The target is a phosphopantetheine adenylyltransferase from Bacillota, an enzyme of coenzyme A biosynthesis.

Target sequence: MKKCVFAGTFDPPTIGHQDIVLKCLEIFDEVVVALMINPNKQPLFKTEDRLMLLEKVFSGHPNVKVVAYDGLLVDLLRKENTKFYVRGIRNGTDYDYENQLNYINCDMYKQMITIFLPTRQNLVHISSSLVKDALRFHKNVDDYVPAEIRGDIRKLLDTEVR

The binder is an antibody Fv with heavy (HC) and light (LC) variable domains, each numbered sequentially along its chain.

Starting design: VH: QVQLLESGAVLARPGTSVKISCKASGFNITFQGPHWVKQRPGQGLEWIGGNDPSYDKIMYDPKFQGRVTITADTSTSTVFMELSSLRSEDTAVYYCARKHNHRFDYWGQGTLVTVSS VL: DIQMTQSPSSLSASVGDRVTITCKASQDITGFLSWYQQKPEKAPKSLIYYGDVLKDGVPSRFSGSGSGTDYTLTISSLQPEDFATYYCLQARSFPLTFGGGTKVEIK

Predicted structure:
Amino acid sequence: MKKCVFAGTFDPPTIGHQDIVLKCLEIFDEVVVALMINPNKQPLFKTEDRLMLLEKVFSGHPNVKVVAYDGLLVDLLRKENTKFYVRGIRNGTDYDYENQLNYINCDMYKQMITIFLPTRQNLVHISSSLVKDALRFHKNVDDYVPAEIRGDIRKLLDTEVR
Amino acid sequence: QVQLLESGAVLARPGTSVKISCKASGFNITFQGPHWVKQRPGQGLEWIGGNDPSYDKIMYDPKFQGRVTITADTSTSTVFMELSSLRSEDTAVYYCARKHNHRFDYWGQGTLVTVSS
Amino acid sequence: DIQMTQSPSSLSASVGDRVTITCKASQDITGFLSWYQQKPEKAPKSLIYYGDVLKDGVPSRFSGSGSGTDYTLTISSLQPEDFATYYCLQARSFPLTFGGGTKVEIK
């Protein structure tokens, strides 16, 4: 039984995130989608709302677990009893950044294995930052977020803008 | 193939404790952990508690806080509920049910706990 | 805590009748509402989740609807095996809360 961790801020979840998790399910038996809490940053969506959104996206996959974690990635991997960490990469700049973090993480957890999955070519332009910026300017973002959560995102924006 | 098998009926005296079990098969209890639900004779369903996998934290209904302890043994795929300081109103059927995200999709057969003096 | 108000508490109906049962939440539960059927001396069975998604193997005469705070379970043509008690559950936030139940009895 092989398990991996896919971590991010998911603010909000995007079809790029969904694509990577679906690819993980072709490789691994179980996937932990980890919402990493960053106390130094103000997210657009509350932690509980992002958890709810992720749970809806992956509701058809009982082998996906959505967690929130406030701590080091390597401690999460140990807690989940897995050495496998997955990241999506869009370009060489993403690779350089993620691989620097990988070396640091491997110093702390020697058995750790990081797997980089290329982002699907038609999705390389999609990021949470792009979606957040579009939302702040009242643009329609339906094409960038999973269909399961489009209505929820619109409803949450009506509440959060206040 | 998902199955939840609860431990047998219990007859207990007031003021004592009872510990009942729910053995799961066909799924990983750390992903969809069983929760506990109480039903008194002729009455409705009451959620007691269970693990929230999002925070890996056992959540309890405040009505049961302090008297109920829910634990798990992942090596045996078994979840336990211990209820202490038993009273007559604790006489009930106790169900374990698999929580898959936001619903209880599979239920155990129920464990009757009878508290009598 | 989210309070669930389920109505009616009981109803009498004949085979073939259309039956509706409602649950109202004290705050928006964003579709995290499920419906359960329970027969005497039996564990509950899941019928519907996410407000309107029918569980595999549940007859199509059962349907769910609603959003926000107001949710409805409908049995389009009541069958003899449908005489039971029905419960809703909100699972948007802890503590999880059931409605009070609706006993559907034969007229």

The site on the target spans a helical face from Glu48 to Phe58, the loop around Pro62, and strands bearing Lys3, Glu30 and Lys65. Nothing here is assayed: all structures and effects on binding are model predictions. Each candidate is built on the working design, the best so far, and compared with it.

## Candidate 1

Grafting serine in place of HC Thr30, isoleucine in place of HC Ser54 and tyrosine in place of LC Phe32 onto the starting design leaves its predicted grip about unchanged.

In CDR-H2, Ile54 gives up serine's hydrogen bonds to target Glu55 and Val66 but adds packing against Val67, possibly an even trade. LC Tyr32 covers target Met52 and Lys56 as phenylalanine does, and HC position 30 still only grazes the target. The starting design stays.

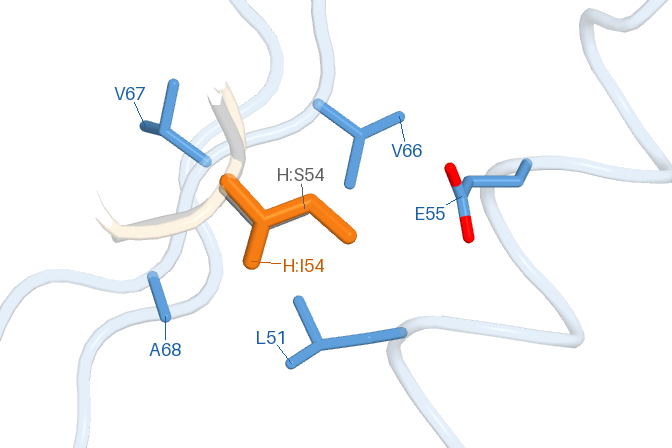
Isoleucine (orange) in place of HC Ser54 (gray), with target Leu51, Glu55, Val66 and Val67 (blue). These views use one predicted model apiece and draw its polar contacts as dashes; a bond that most other predictions lack is treated as absent in the text.

## Candidate 2

As a variant of the working design, the Fv with methionine in place of HC Phe31 and isoleucine in place of LC Val53 is a stronger predicted binder.

In CDR-H1, Met31 keeps the ring's packing against target Glu30, Val64 and Lys65 but loses Lys3 and Asn63. LC position 53 makes no lasting contact either way. Nearby, LC Tyr50 gains a hydrogen bond to the target Glu55 backbone, though the contacts do not clearly explain the gain. Both substitutions carry forward.

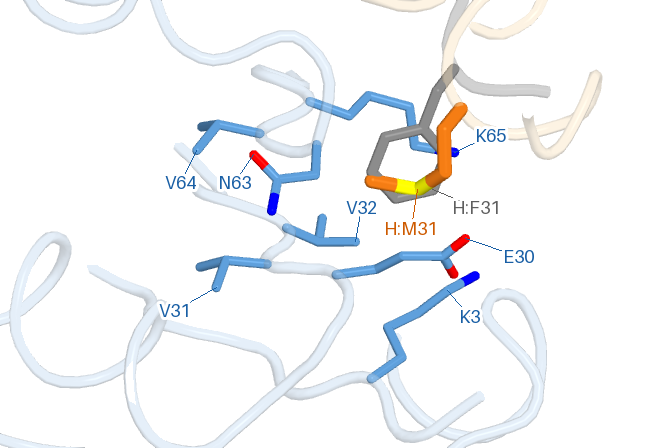
Methionine in place of HC Phe31, with target Lys3, Glu30, Asn63, Val64 and Lys65.

## Candidate 3

With alanine in place of HC His100 and glutamine in place of HC Arg103, predicted binding comes out about equal to the working design's.

Both original CDR-H3 residues hydrogen-bond to the target Ser59 backbone. Ala100 merely brushes target Pro62, and Gln103 has no steady contact. A new bond from HC Asn101 to the target Phe58 backbone may compensate. Neither substitution is kept.

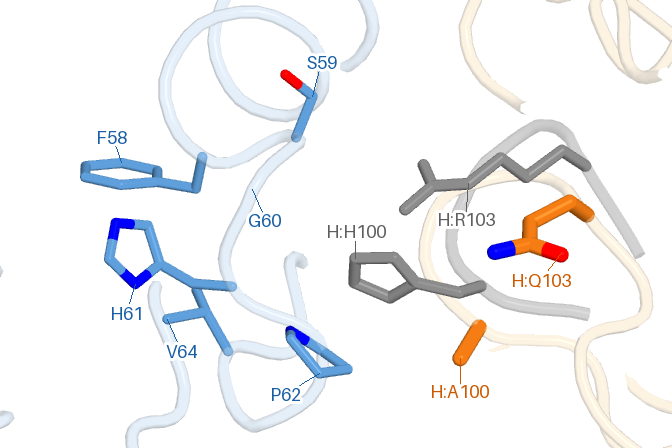
Alanine in place of HC His100 and glutamine in place of HC Arg103, with target Ser59, His61 and Pro62.

## Candidate 4

Grafting phenylalanine in place of HC Met31 and glutamates in place of HC Asp52 and HC Tyr55 onto the working design improves its predicted grip.

The restored Phe31 regains target Lys3 and Asn63 and adds Val32. HC position 52 remains out of steady contact, while HC Glu55 abandons tyrosine's packing on target Leu51 and Ala68. The pose shifts: HC His100 now hydrogen-bonds to the backbone of target His61 and Val64, and the HC Ser54 backbone to target Lys79. This reseating may explain the gain, but no single substitution can be credited. All three carry forward.

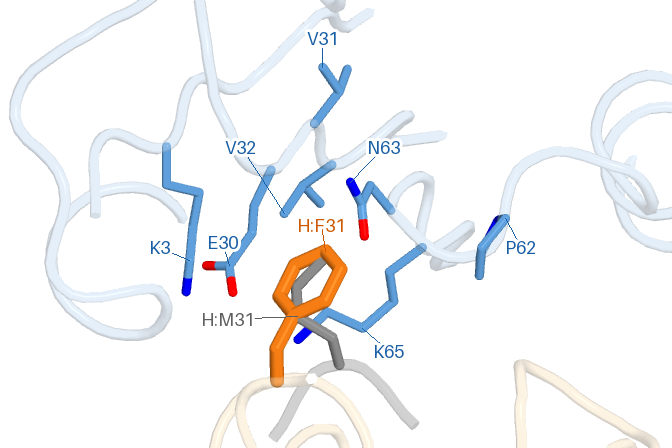
Phenylalanine in place of HC Met31, with target Lys3, Glu30, Val32, Asn63 and Lys65.

## Candidate 5

As a variant of the working design, the Fv with glutamate in place of HC Pro53, glutamine in place of HC Ser54 and arginine in place of HC Asn101 is a far weaker predicted binder.

Asn101 normally rests against target Glu55 and hydrogen-bonds to the Val66 backbone, a spot arginine may be too long for. Losing proline could also loosen CDR-H2. No reliable pose emerges to test either idea, and the working design stands.

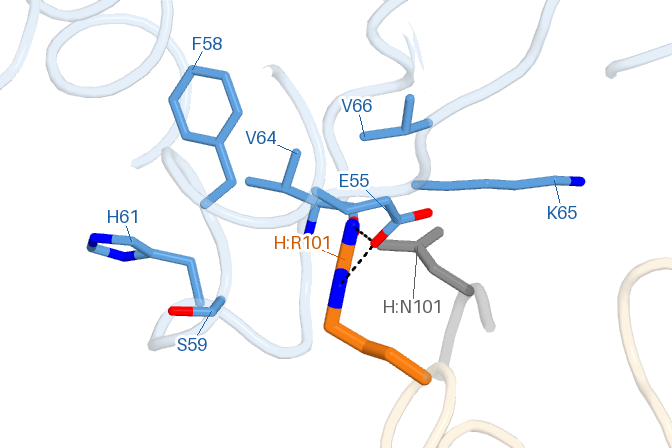
Arginine in place of HC Asn101, with target Glu55, Val64 and Val66.

## Candidate 6

With alanine in place of HC Ser54 and asparagine in place of LC Phe32, predicted binding comes out much weaker.

Ser54 reaches target Lys79 through its backbone, which alanine shares. Phe32 in CDR-L1 covers hydrophobic target Leu51 and Met52, so small, polar asparagine seems the likelier problem. The pose is uncertain, and the pair is dropped.

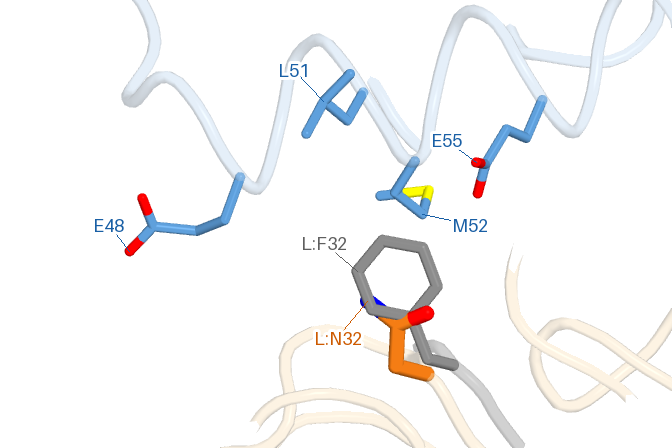
Asparagine in place of LC Phe32, with target Leu51 and Met52.

## Candidate 7

Grafting lysine in place of HC His102 and isoleucine in place of LC Phe32 onto the working design greatly loosens its predicted grip.

His102 both packs against and hydrogen-bonds to target Glu55. Lysine offers a complementary charge and isoleucine stays hydrophobic, yet no dependable pose results. Ring shape may matter at either position. Neither is retained.

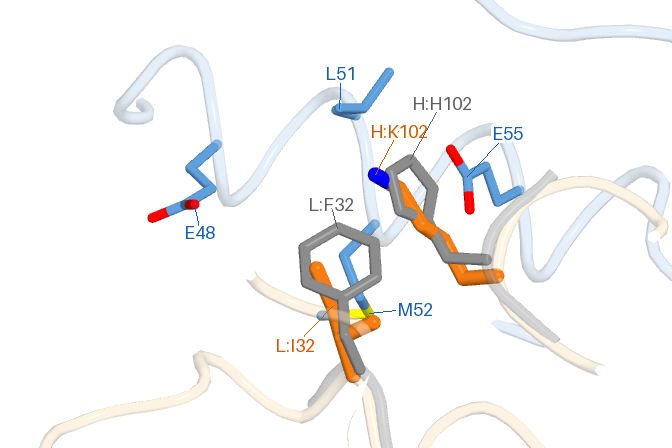
Isoleucine in place of LC Phe32 and lysine in place of HC His102, laid onto the earlier pose, with target Leu51, Met52 and Glu55.

## Candidate 8

As a variant of the working design, the Fv with leucine in place of HC Phe31, lysine in place of LC Thr30 and valine in place of LC Ile53 is a much weaker predicted binder.

Leu31 only skims the target strands, perhaps lacking the reach of phenylalanine or methionine. Lys30 trades threonine's hydrogen bond to target Glu48 for a salt bridge with Asp49, but sits near the like charge of Lys46. Val53 still packs against target Lys56. The working design stays.

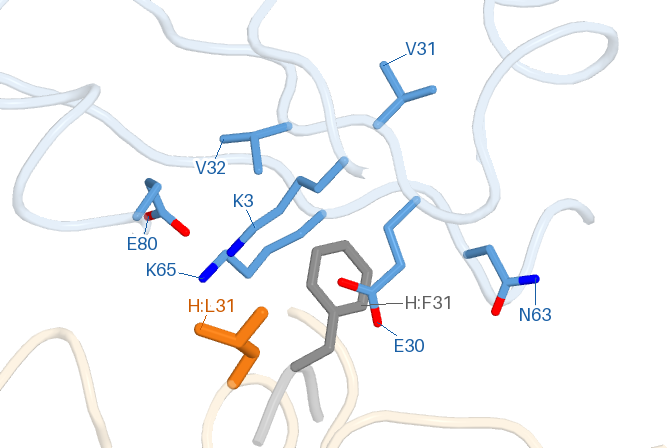
Leucine in place of HC Phe31, with target Lys3, Glu30, Lys65 and Glu80.

## Candidate 9

With tyrosine in place of LC Thr30 and asparagine in place of LC Phe32, predicted binding comes out far weaker.

Compact Thr30 fits against target Glu48 and Asp49, where tyrosine may crowd. Asparagine again removes the ring that covers target Leu51 and Met52, and the model cannot place the Fv reliably. Both are discarded.

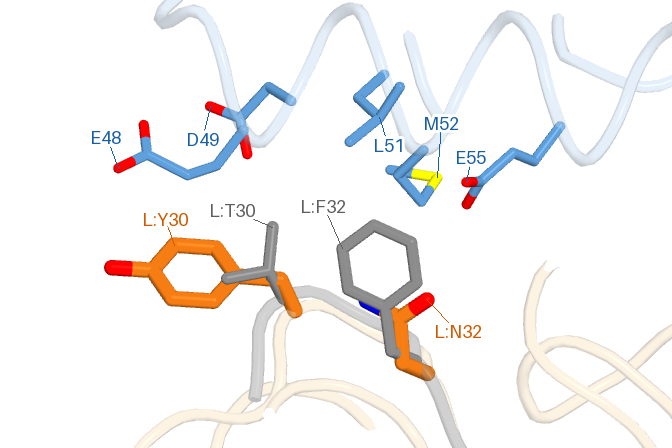
Tyrosine in place of LC Thr30 and asparagine in place of LC Phe32, with target Glu48, Asp49, Leu51 and Met52.

## Candidate 10

Grafting leucine in place of HC His100 and phenylalanine in place of LC Tyr50 onto the working design sharply loosens its predicted grip.

Leucine cannot make histidine's bonds to the target backbone, and phenylalanine lacks the hydroxyl that Tyr50, in CDR-L2, offers target Glu55. The pose becomes uncertain. Since HC Ala100 is tolerated in candidate 3, the hydroxyl may matter more, though that test precedes the pose shift. The pair is dropped.

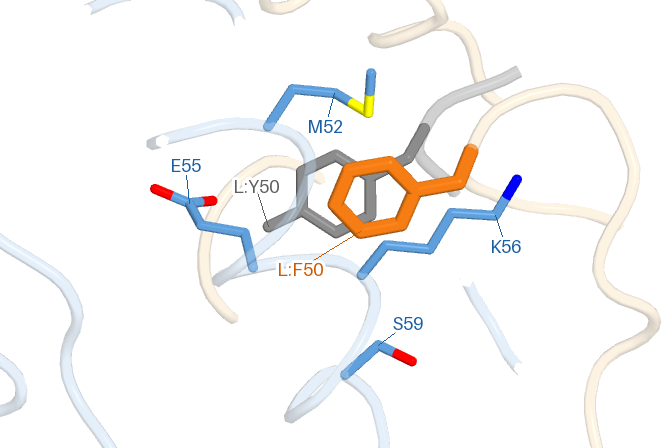
Phenylalanine in place of LC Tyr50, with target Glu55, Lys56 and Ser59.

## Candidate 11

As a variant of the working design, the Fv with asparagine in place of HC Arg103 and lysine in place of LC Tyr50 is a far weaker predicted binder.

Asparagine may fall short of arginine's partner, target Ser59. Lysine removes a ring lying across target Glu55, Lys56 and Ser59, and could repel Lys56. No trustworthy pose appears, and neither substitution is kept.

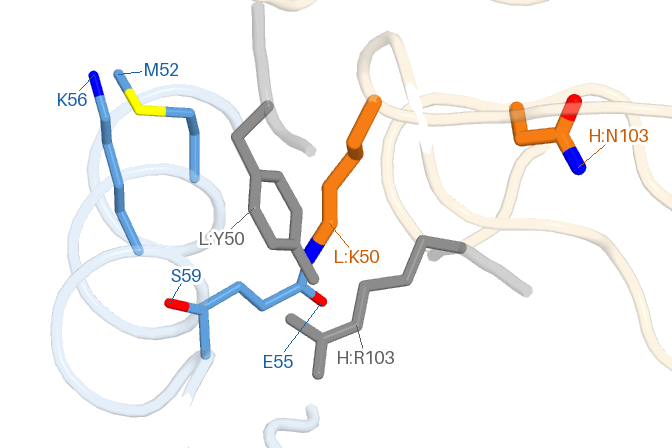
Lysine in place of LC Tyr50 and asparagine in place of HC Arg103, with target Glu55, Lys56 and Ser59.

## Candidate 12

With threonine in place of HC Arg103 and tyrosine in place of LC Arg92, predicted binding comes out much weaker.

Arg92 in CDR-L3 forms a salt bridge with target Glu48, which neutral tyrosine cannot. Threonine may also miss target Ser59, although HC Gln103 loses that contact without evident cost in the earlier pose. This pose is unresolved, and the working design stands.

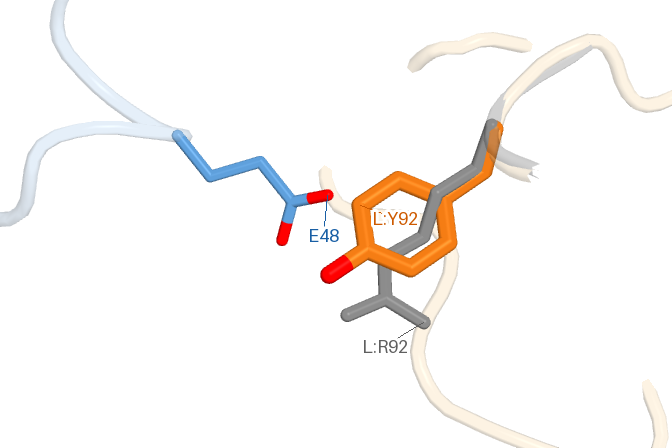
Tyrosine in place of LC Arg92, laid onto the earlier pose, with target Glu48.

## Candidate 13

Grafting leucine in place of HC Phe31, glutamate in place of HC Ser54 and arginine in place of HC Asn101 onto the working design greatly loosens its predicted grip.

Leu31 and Arg101 each recur from much weaker predicted binders, again replacing the ring on the target strands and the bond to target Val66. Glu54 might pair with target Lys79, but there is no credible pose to show it. None carries forward.

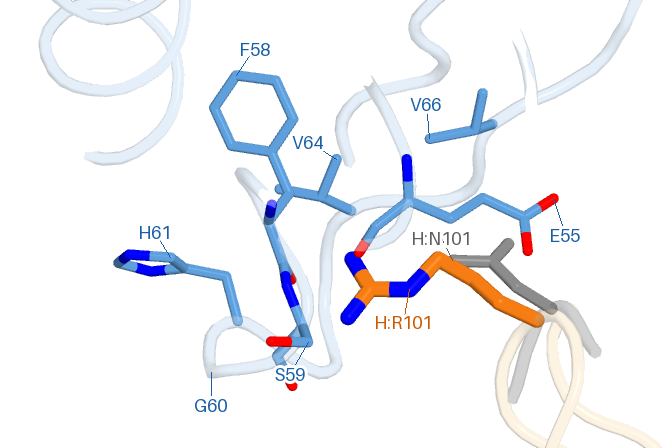
Arginine in place of HC Asn101, laid onto the earlier pose, with target Glu55, Val64 and Val66.

## Candidate 14

As a variant of the working design, the Fv with lysine in place of HC His102, valine in place of LC Phe32 and tyrosine in place of LC Asp52 is a far weaker predicted binder.

Tyrosine removes a like-charge approach to target Asp152, but also a salt bridge with Lys56. With the rings against target Glu55, Leu51 and Met52 gone too and the pose uncertain, the causes cannot be separated. The set is discarded.

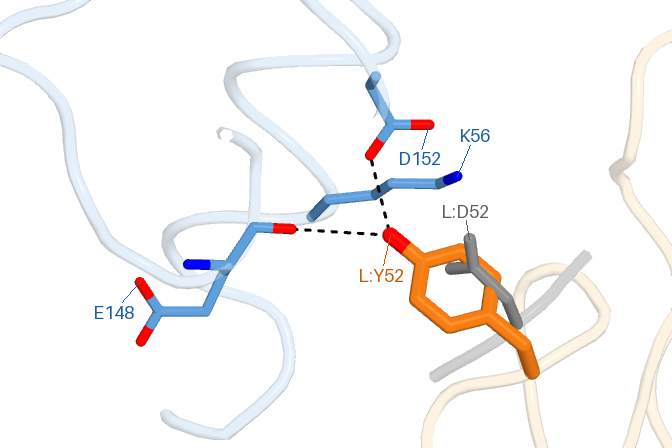
Tyrosine in place of LC Asp52, with target Lys56 and Asp152.

## Candidate 15

With glutamine in place of HC His102 and glycine in place of LC Phe32, predicted binding comes out much weaker.

Gln102 still lies against target Glu55 but loses the hydrogen bond. Gly32 has no side chain to cover target Leu51 and Met52, and neighbouring LC Thr30 loses its bond to target Glu48. These losses plausibly add up, and the working design stays.

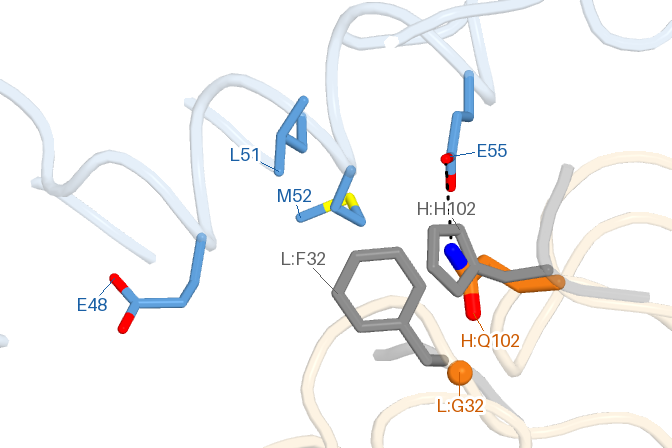
Glycine in place of LC Phe32 and glutamine in place of HC His102, with target Leu51, Met52 and Glu55.

## The resulting design

Candidate 4 is the best overall, with a confidently modelled interface and far stronger predicted binding than the start. It differs only by HC Glu52, HC Glu55 and LC Ile53.

Final design: VH: QVQLLESGAVLARPGTSVKISCKASGFNITFQGPHWVKQRPGQGLEWIGGNEPSEDKIMYDPKFQGRVTITADTSTSTVFMELSSLRSEDTAVYYCARKHNHRFDYWGQGTLVTVSS VL: DIQMTQSPSSLSASVGDRVTITCKASQDITGFLSWYQQKPEKAPKSLIYYGDILKDGVPSRFSGSGSGTDYTLTISSLQPEDFATYYCLQARSFPLTFGGGTKVEIK

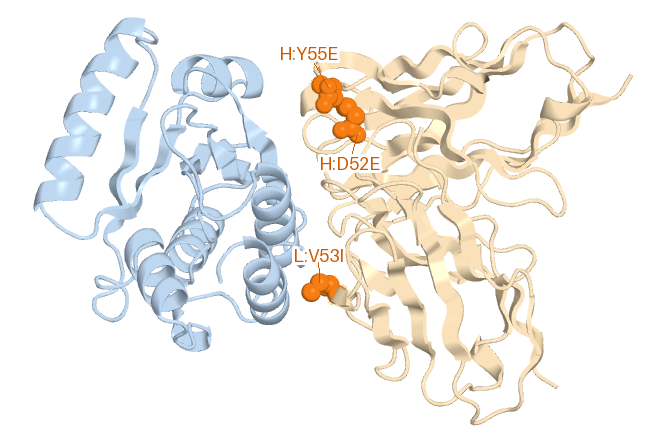
The whole final complex, with the target pale blue, the binder pale orange and side chains that differ from the start as orange spheres.

## What the target wants

The predictions favor broad hydrophobic side chains at two patches. HC position 31 covers the target strands with phenylalanine, with methionine workable in the earlier pose. LC position 32 suits an aromatic ring over target Leu51 and Met52.

Around these, they favor specific polar partners: HC His102 and LC Tyr50 for target Glu55, LC Thr30 and Arg92 for target Glu48, and LC Asp52 for target Lys56. HC His100, Asn101 and Arg103 hydrogen-bond to the target backbone, though His100 and Arg103 appear replaceable before the pose shifts.

The predictions disfavor leucine at HC 31, non-aromatic residues at LC 32, and long cations at HC 101 or 102, despite the nearby target glutamate. Every candidate combines substitutions, so these preferences remain inferences.